Student: The target is the twitching motility protein PilT from Sphingomonadaceae, possibly just one domain: MKLIIDTHIMLWWLDDDSRLSRRSRAVIADPENCVLVSQVSLWEIAIKHRVGKLHVGPADIFPRLAEFGFELLPLANAHLFALERLQVLHGDPFDHLLLAQAVHEKAVMMSADRIMQQYGVPCLPA

The starting design is a minibinder: MKTPLERLRENYRKGNYGAVRRLKASYERRIKKLKKEGKIKEAEELEKELKENSKIFREVEKE

The two are predicted to dock like this:
Amino acid sequence: MKLIIDTHIMLWWLDDDSRLSRRSRAVIADPENCVLVSQVSLWEIAIKHRVGKLHVGPADIFPRLAEFGFELLPLANAHLFALERLQVLHGDPFDHLLLAQAVHEKAVMMSADRIMQQYGVPCLPA
Amino acid sequence: MKTPLERLRENYRKGNYGAVRRLKASYERRIKKLKKEGKIKEAEELEKELKENSKIFREVEKE
Repeated sequence: MKLIIDTHIMLWWLDDDSRLSRRSRAVIADPENCVLVSQVSLWEIAIKHRVGKLHVGPADIFPRLAEFGFELLPLANAHLFALERLQVLHGDPFDHLLLAQAVHEKAVMMSADRIMQQYGVPCLPA
Repeated sequence: MKTPLERLRENYRKGNYGAVRRLKASYERRIKKLKKEGKIKEAEELEKELKENSKIFREVEKE
């Protein structure tokens, strides 16, 4: 399946963080799954690293994504069009754009945030 | 339905070495956790699965 993982899920997997469930680790590890990381998540990381809210930046993350076969999902105009059609249930702009990408790409979303499940996108918990 | 190890071999043949490394890391992390929890026989079963595929993992690590 095509799977988009959010920023927290990606960082937790790279760090072997216990907040990822065994089931979600198995889904991410399965070679049959095309595991996508959005360029929006790399942008979020860059912003947070620049202002000191995160200790790792894109330069630390990108080589590890490549090592483990995570595919980068670029931001395309079609994703912005999908965003305009997205209902507004919460205020996080990174989440909104990730959800719009998941809709357009017909991907399953993996997120720890339960509000993501309310958007009608197929969703897996952490 | 194909097993994760059958999918491993298919991805190796396709040159999807990142996916192979991702599955290997998952096995290694689970083995470490099982040993820490005292579940030695379960860890040994997973170690056997890694060993059965060790040639694939060695080839991927070179490239």

How does it sit?

Tutor: All structures and binding outcomes here are computed, with no experimental measurement. The binder's first helix lies against the target's D30, P31 and E32 loop. Its second helix spans that loop and target W13, D16, I28, E67 and F68.

Student: Binder A19 rests on target P31. Binder R22 packs against target W13, I28, F68 and F70 and hydrogen-bonds to nearby backbone. Summarise the predicted consequence of A19D with R22D.

Tutor: Greatly reduced binding, with no reliable pose. Aspartate cannot donate arginine's hydrogen bonds to backbone carbonyls, a likely cost, though A19D may contribute.

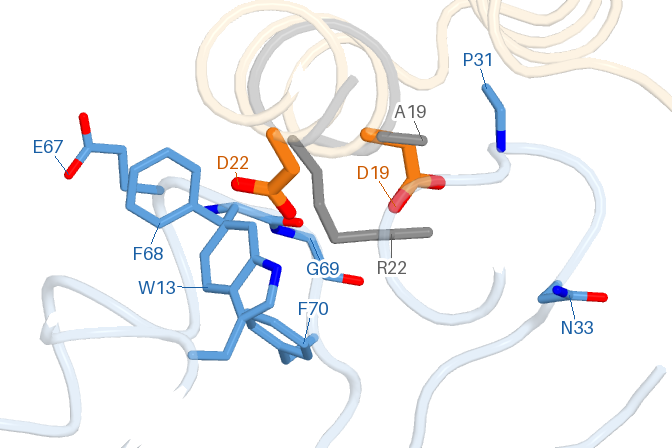
R22D and A19D overlaid on the earlier pose near target W13, P31 and F68, with old side chains gray, new ones orange and target residues blue. Only one of the repeated predictions is pictured each time, with dashes for its possible hydrogen bonds; the description keeps to bonds found in a majority of the models.

Student: Does R22G with R30M enhance binding? Binder R22 fills that aromatic site, and binder R30 sits near the target's own R22.

Tutor: No, predicted binding falls sharply, and the binder has no clear placement. Losing the whole side chain at binder 22 probably outweighs any relief from repulsion.

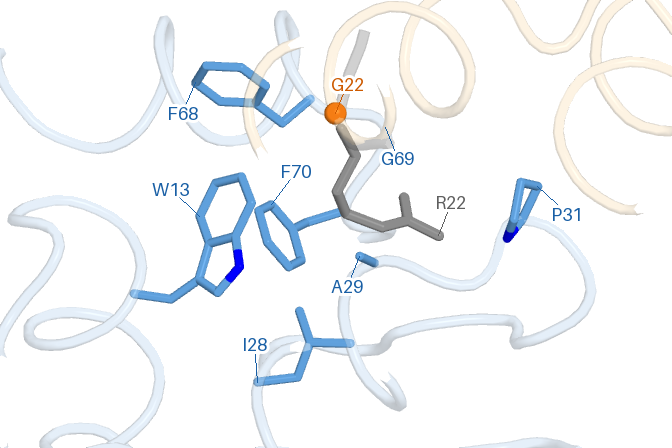
R22G overlaid on the earlier pose near target W13, I28, F68 and F70.

Student: Is R29M with R30S an upgrade? Binder R29 touches target D16 and hydrogen-bonds to target W13's backbone, while binder R30 neighbours target R22.

Tutor: No, a predicted downgrade, with an uncertain pose. Methionine cannot make that hydrogen bond, which may matter, but the edits aren't separated.

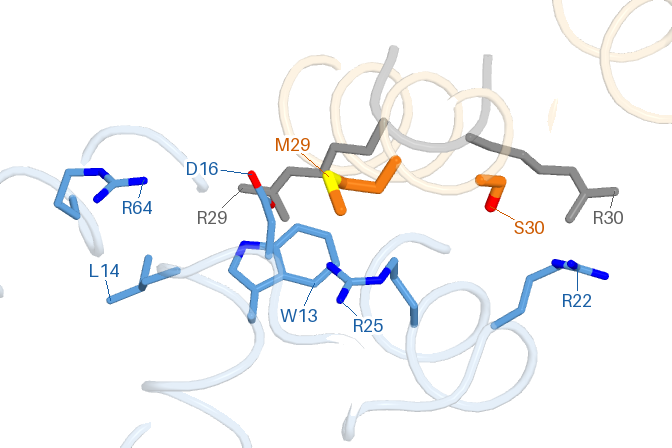
R29M and R30S near target W13, D16, R22 and R64.

Student: Binder R7 forms a salt bridge with target D30 and touches target E32. Binder R30 faces target R22. Summarise the prediction for R7E with R30Y.

Tutor: Reduced binding. Binder Y30 packs against target R22, and binder R29 gains a salt bridge to target D16. But binder E7, while touching target P31, brings negative charge beside target D30 and E32, and that repulsion plausibly dominates.

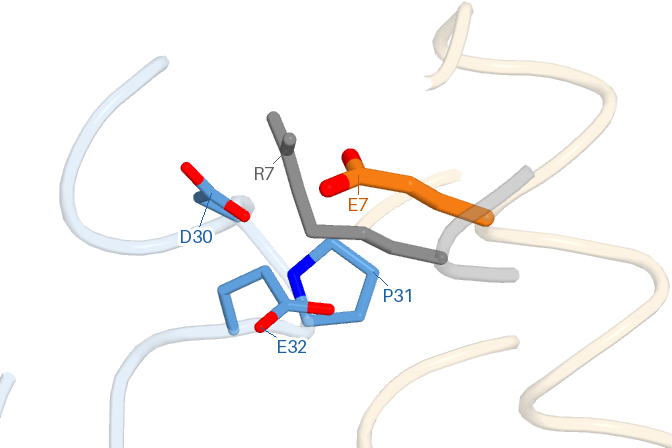
R7E near target D30, P31 and E32.

Student: Does R21M with R22Q enhance binding? Binder R21 lies on target E67 and F68, hydrogen-bonding to the former's backbone, and binder R22 occupies the aromatic site.

Tutor: No, it is predicted to reduce binding greatly, leaving no convincing pose. Methionine loses the hydrogen bond, and glutamine probably lacks arginine's reach. Either could be responsible.

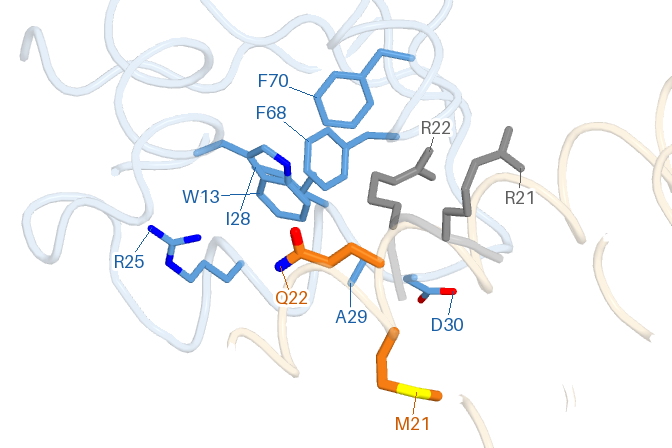
R22Q and R21M near target W13, I28, F68 and F70.

Student: Is R7N alone an upgrade? It replaces the binder arginine paired with target D30.

Tutor: No, a large predicted downgrade, without a dependable pose. This acidic loop seems to want a long, positive side chain. Charge alone doesn't explain why this fares worse than the variant with R7E.

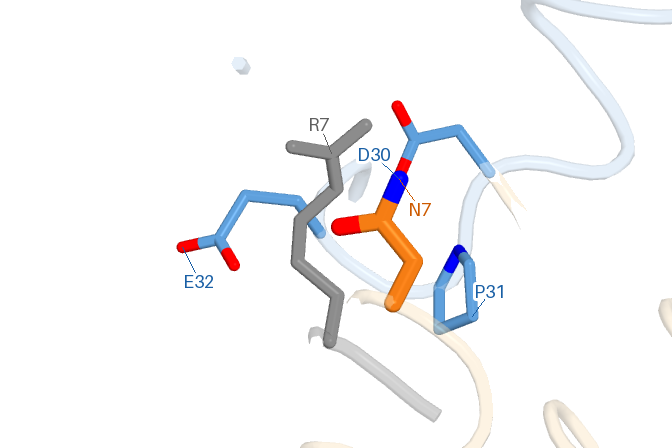
R7N overlaid on the earlier pose near target D30, P31 and E32.

Student: Summarise the predicted consequence of R21K, at the binder arginine touching target E67 and F68.

Tutor: Greatly reduced binding, and the pose becomes uncertain. Lysine keeps the charge, so arginine's flat guanidinium group probably matters for packing and for reaching the target backbone.

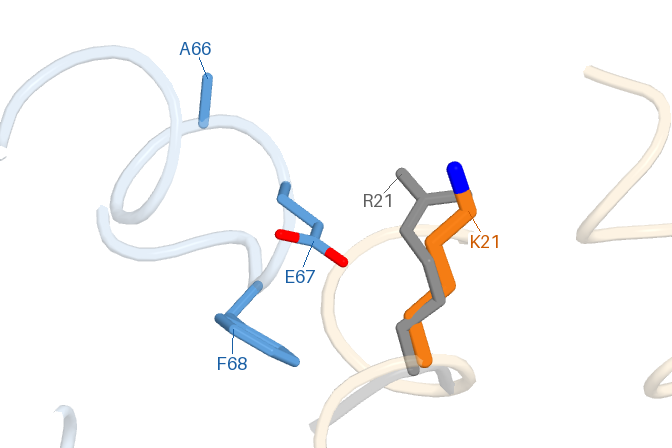
R21K overlaid on the earlier pose near target A66, E67 and F68.

Student: Does L8M with A25K enhance binding? Binder L8 grazes target P31, and binder A25 just reaches target W13 and F68.

Tutor: Yes, it enhances predicted binding, and both edits enter the best design so far. Binder M8 still only grazes the proline. Binder K25 packs on target W13, L14 and F68 and forms a salt bridge with target D16. Its hydrocarbon stem and charged tip suit that mixed surface, making it the likelier contributor, though it isn't isolated.

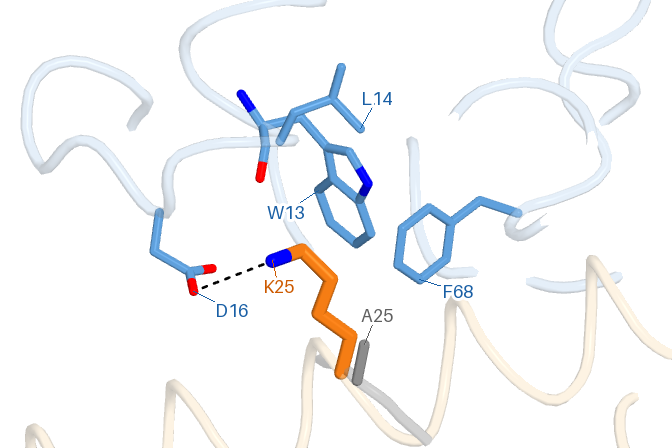
A25K near target W13, L14, D16 and F68.

Student: Is G18F with R29D an upgrade? Binder G18 skims target E67, F68 and G69, and binder R29 now lies against target D16 and R25.

Tutor: No, a steep predicted downgrade, with no trustworthy pose. Phenylalanine may crowd a close approach, and aspartate may repel target D16.

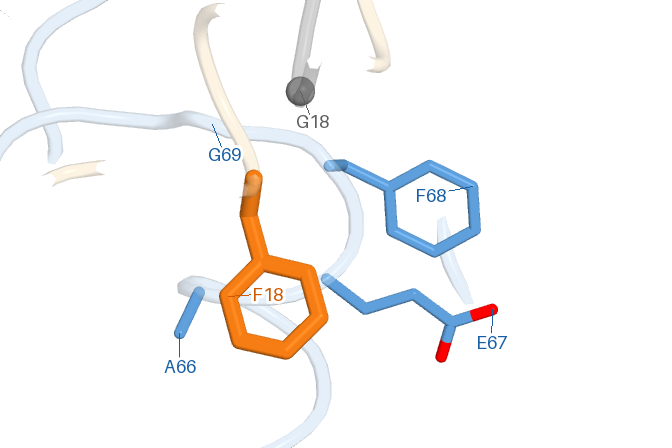
G18F near target A66, E67, F68 and G69.

Student: Binder R7 now bridges to both target D30 and E32, while binder E37 has no steady target contact. Summarise the prediction for R7K with E37Q.

Tutor: Enhanced binding, so both edits join the best design so far. Binder K7 keeps those salt bridges and packs along target D30, P31 and E32. Binder N11 gains a hydrogen bond to target P31's backbone, though binder K25 loses its salt bridge. Flexible lysine may fit the loop better, but binder Q37, still away from the target, could help indirectly.

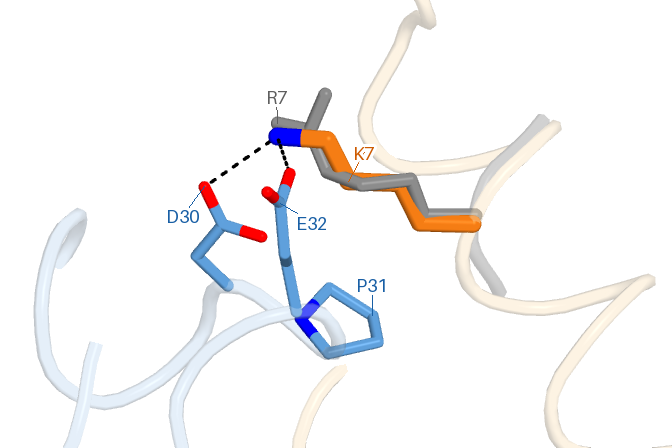
R7K near target D30, P31 and E32.

Student: Does N11Q enhance binding? Binder N11 makes that hydrogen bond to target P31.

Tutor: Yes, it enhances predicted binding and carries into the best design so far. Binder Q11 trades the hydrogen bond for packing on the proline. Target E32 gains a salt bridge with binder K2, although binder E10's like charge is also close. The longer side chain may seat the first helix better.

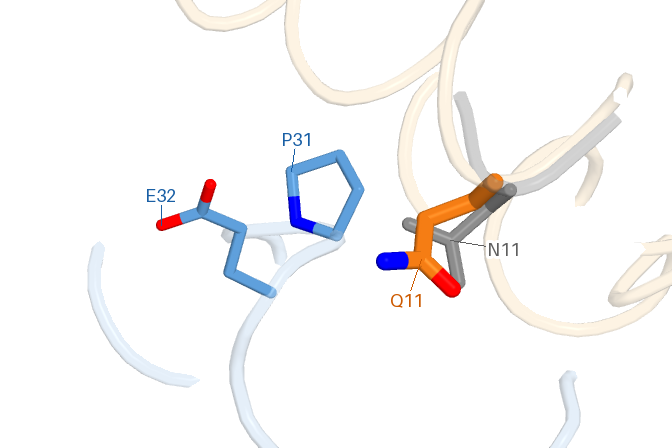
N11Q near target P31 and E32.

Student: Is R29M alone an upgrade? Binder R29 now hydrogen-bonds to the backbone of target W13 and L14 and pairs with target D16, though target R25 and R64 are near.

Tutor: No, a predicted downgrade. Binder M29 packs on target D16 and R25, and binder K25 takes over the salt bridge. The backbone hydrogen bonds vanish, suggesting arginine's polar contacts outweigh the nearby repulsion.

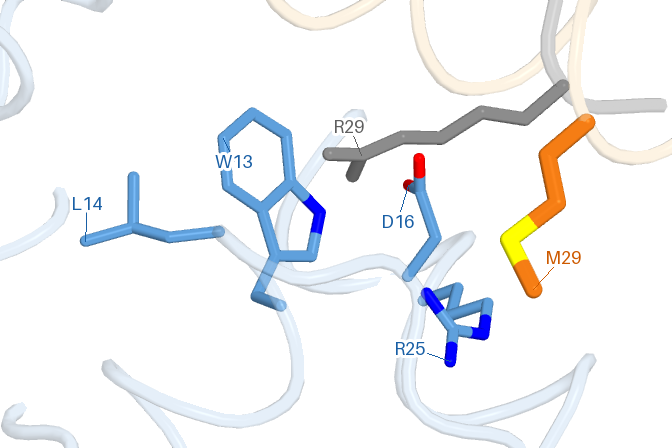
R29M near target W13, L14, D16 and R25.

Student: Binder K7 lies along the target's acidic loop, and binder R21 holds target E67's backbone and touches target F68. Summarise the prediction for K7R with R21Y.

Tutor: Reduced binding. Binder Y21 keeps the packing and hydrogen-bonds to target E67, but no longer to its backbone. Binder R7 keeps the salt bridges with less packing, and binder K2 loses target E32. Either edit could account for the decline.

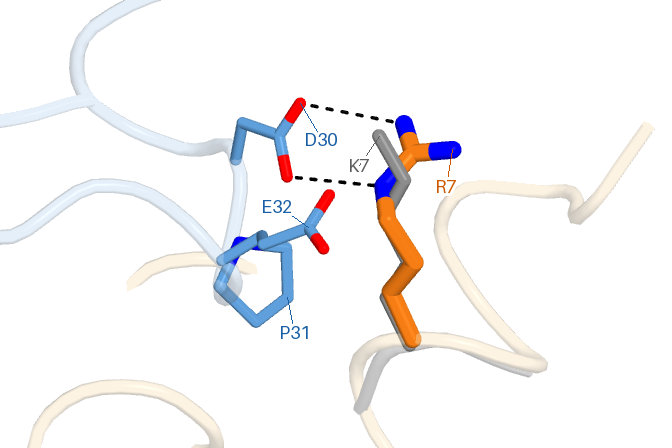
K7R near target D30, P31 and E32.

Student: Does K7R with S26E enhance binding? Binder K7 pairs with target D30 and E32, and binder S26 brushes target A29.

Tutor: No, it reduces predicted binding. Binder E26 packs on target R25 and A29, but binder R7 again covers less of the loop, and binder K2's bridge and binder L23's contact with target A29 disappear. The repetition points toward lysine at 7 without isolating it.

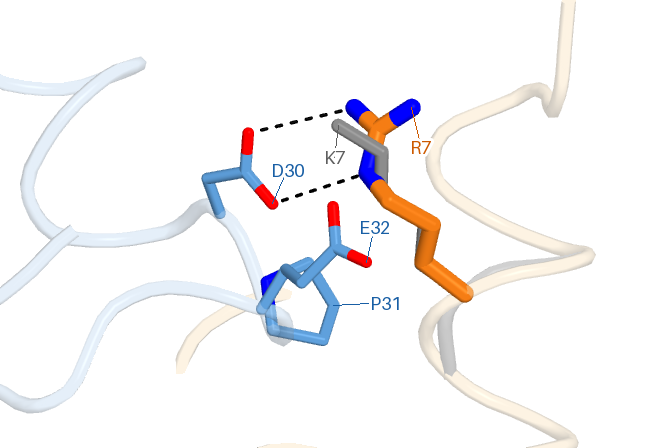
K7R near target D30, P31 and E32.

Student: Is E10Y with R22F an upgrade? Binder E10 sits near the like-charged target E32, and binder R22 lies among the target's aromatic rings.

Tutor: No, a large predicted downgrade, with no settled pose. Phenylalanine might suit those rings, but it cannot hydrogen-bond to the backbone of target I28, D30, N33 and F68. That is the likely loss, although E10Y's share is unknown.

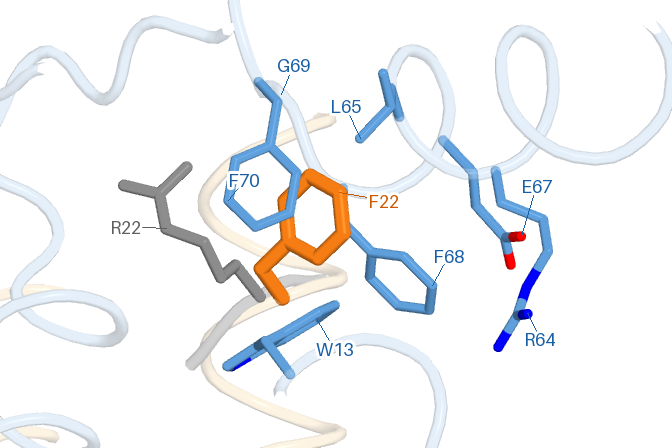
R22F overlaid on the earlier pose near target W13, F68, G69 and F70.

Student: Summarise the prediction for K7W with R21Q, replacing the binder's salt bridges to target D30 and E32 and its arginine on target E67 and F68.

Tutor: Greatly reduced binding, without a credible pose. Both positions lose their positive charge, and both have already seemed sensitive to single edits.

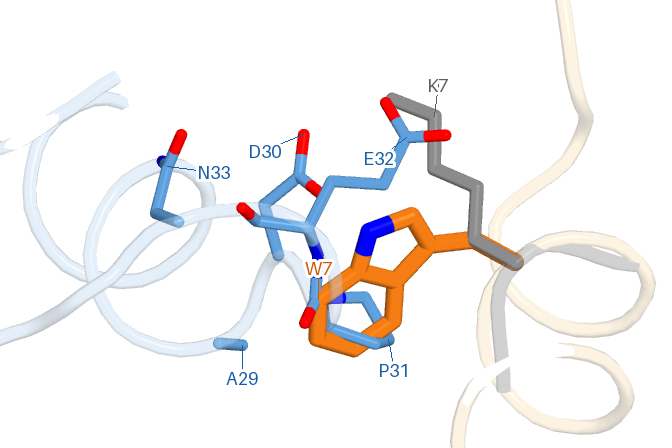
K7W overlaid on the earlier pose near target D30, P31 and E32.

Student: Does R21H with L23D enhance binding? Binder R21 hydrogen-bonds to target E67's backbone, and binder L23 covers target A29 and P31.

Tutor: No, predicted binding drops sharply. Binder H21 packs on target E67 and F68 without the hydrogen bond. Binder D23 keeps only the proline contact, and binder K7 loses its bridge to target E32. A carboxylate probably suits this nonpolar patch poorly.

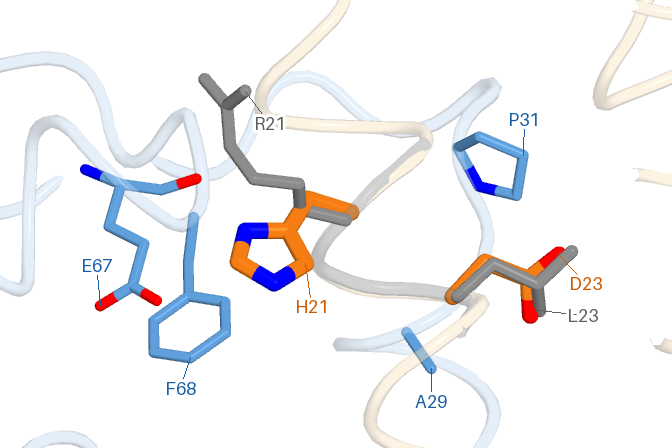
R21H and L23D near target A29, P31, E67 and F68.

Student: Is G18L with L23Y an upgrade? Binder G18 lightly touches target E67 to G69, and binder L23 rests on target A29 and P31.

Tutor: No, a large predicted downgrade. Binder L18 reaches target A66, G69 and E71, while binder Y23 touches only target P31. Binder R21 moves its hydrogen bond to target A66's backbone and leaves target F68. The added bulk seems to shift the helix.

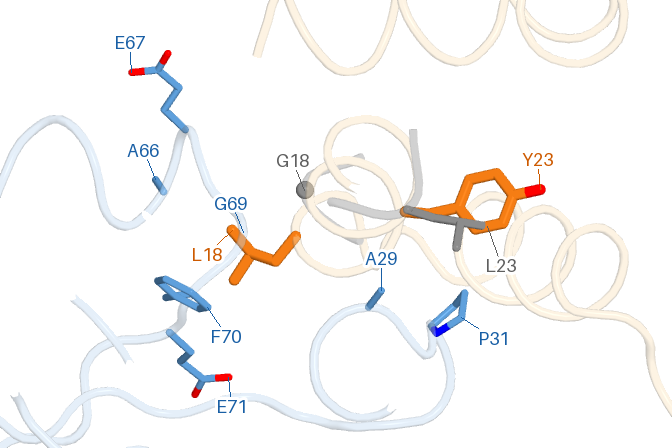
G18L and L23Y near target A29, P31, A66, G69 and E71.

Student: Which design is best overall?

Tutor: The one carrying R7K, L8M, N11Q, A25K and E37Q. It is predicted to bind far better than the start, with a confident interface.

Its sequence is: MKTPLEKMREQYRKGNYGAVRRLKKSYERRIKKLKKQGKIKEAEELEKELKENSKIFREVEKE

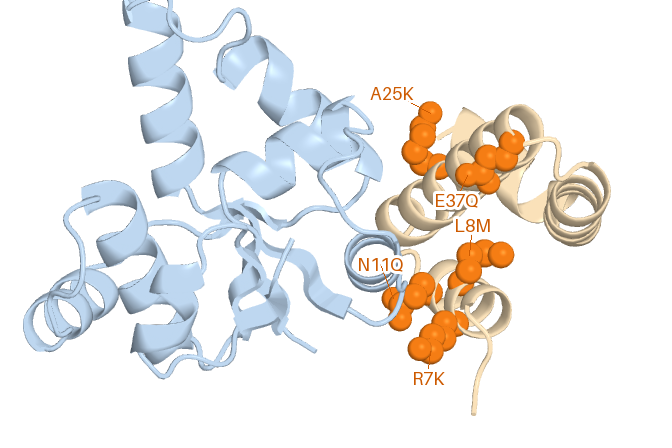
The whole final complex, with the target pale blue, the binder pale orange and side chains that differ from the start as orange spheres.

Student: What does this target want from a binder?

Tutor: The predictions favor arginine at binder 22, combining aromatic packing with backbone hydrogen bonds, though it was only ever changed alongside another position. They favor arginine at binder 21 against target E67 and F68, where even lysine falls short, and at binder 29 beside target D16. Binder 7 needs a long positive side chain for target D30 and E32, probably lysine. Glutamine at binder 11 suits target P31, and lysine at binder 25 appears to suit target W13 and F68.

With less certainty, since the edits came in pairs, they favor keeping binder 18 small and binder 23 leucine. Avoid acidic residues facing the target's acidic patches, and avoid trading the arginines' backbone hydrogen bonds for packing alone.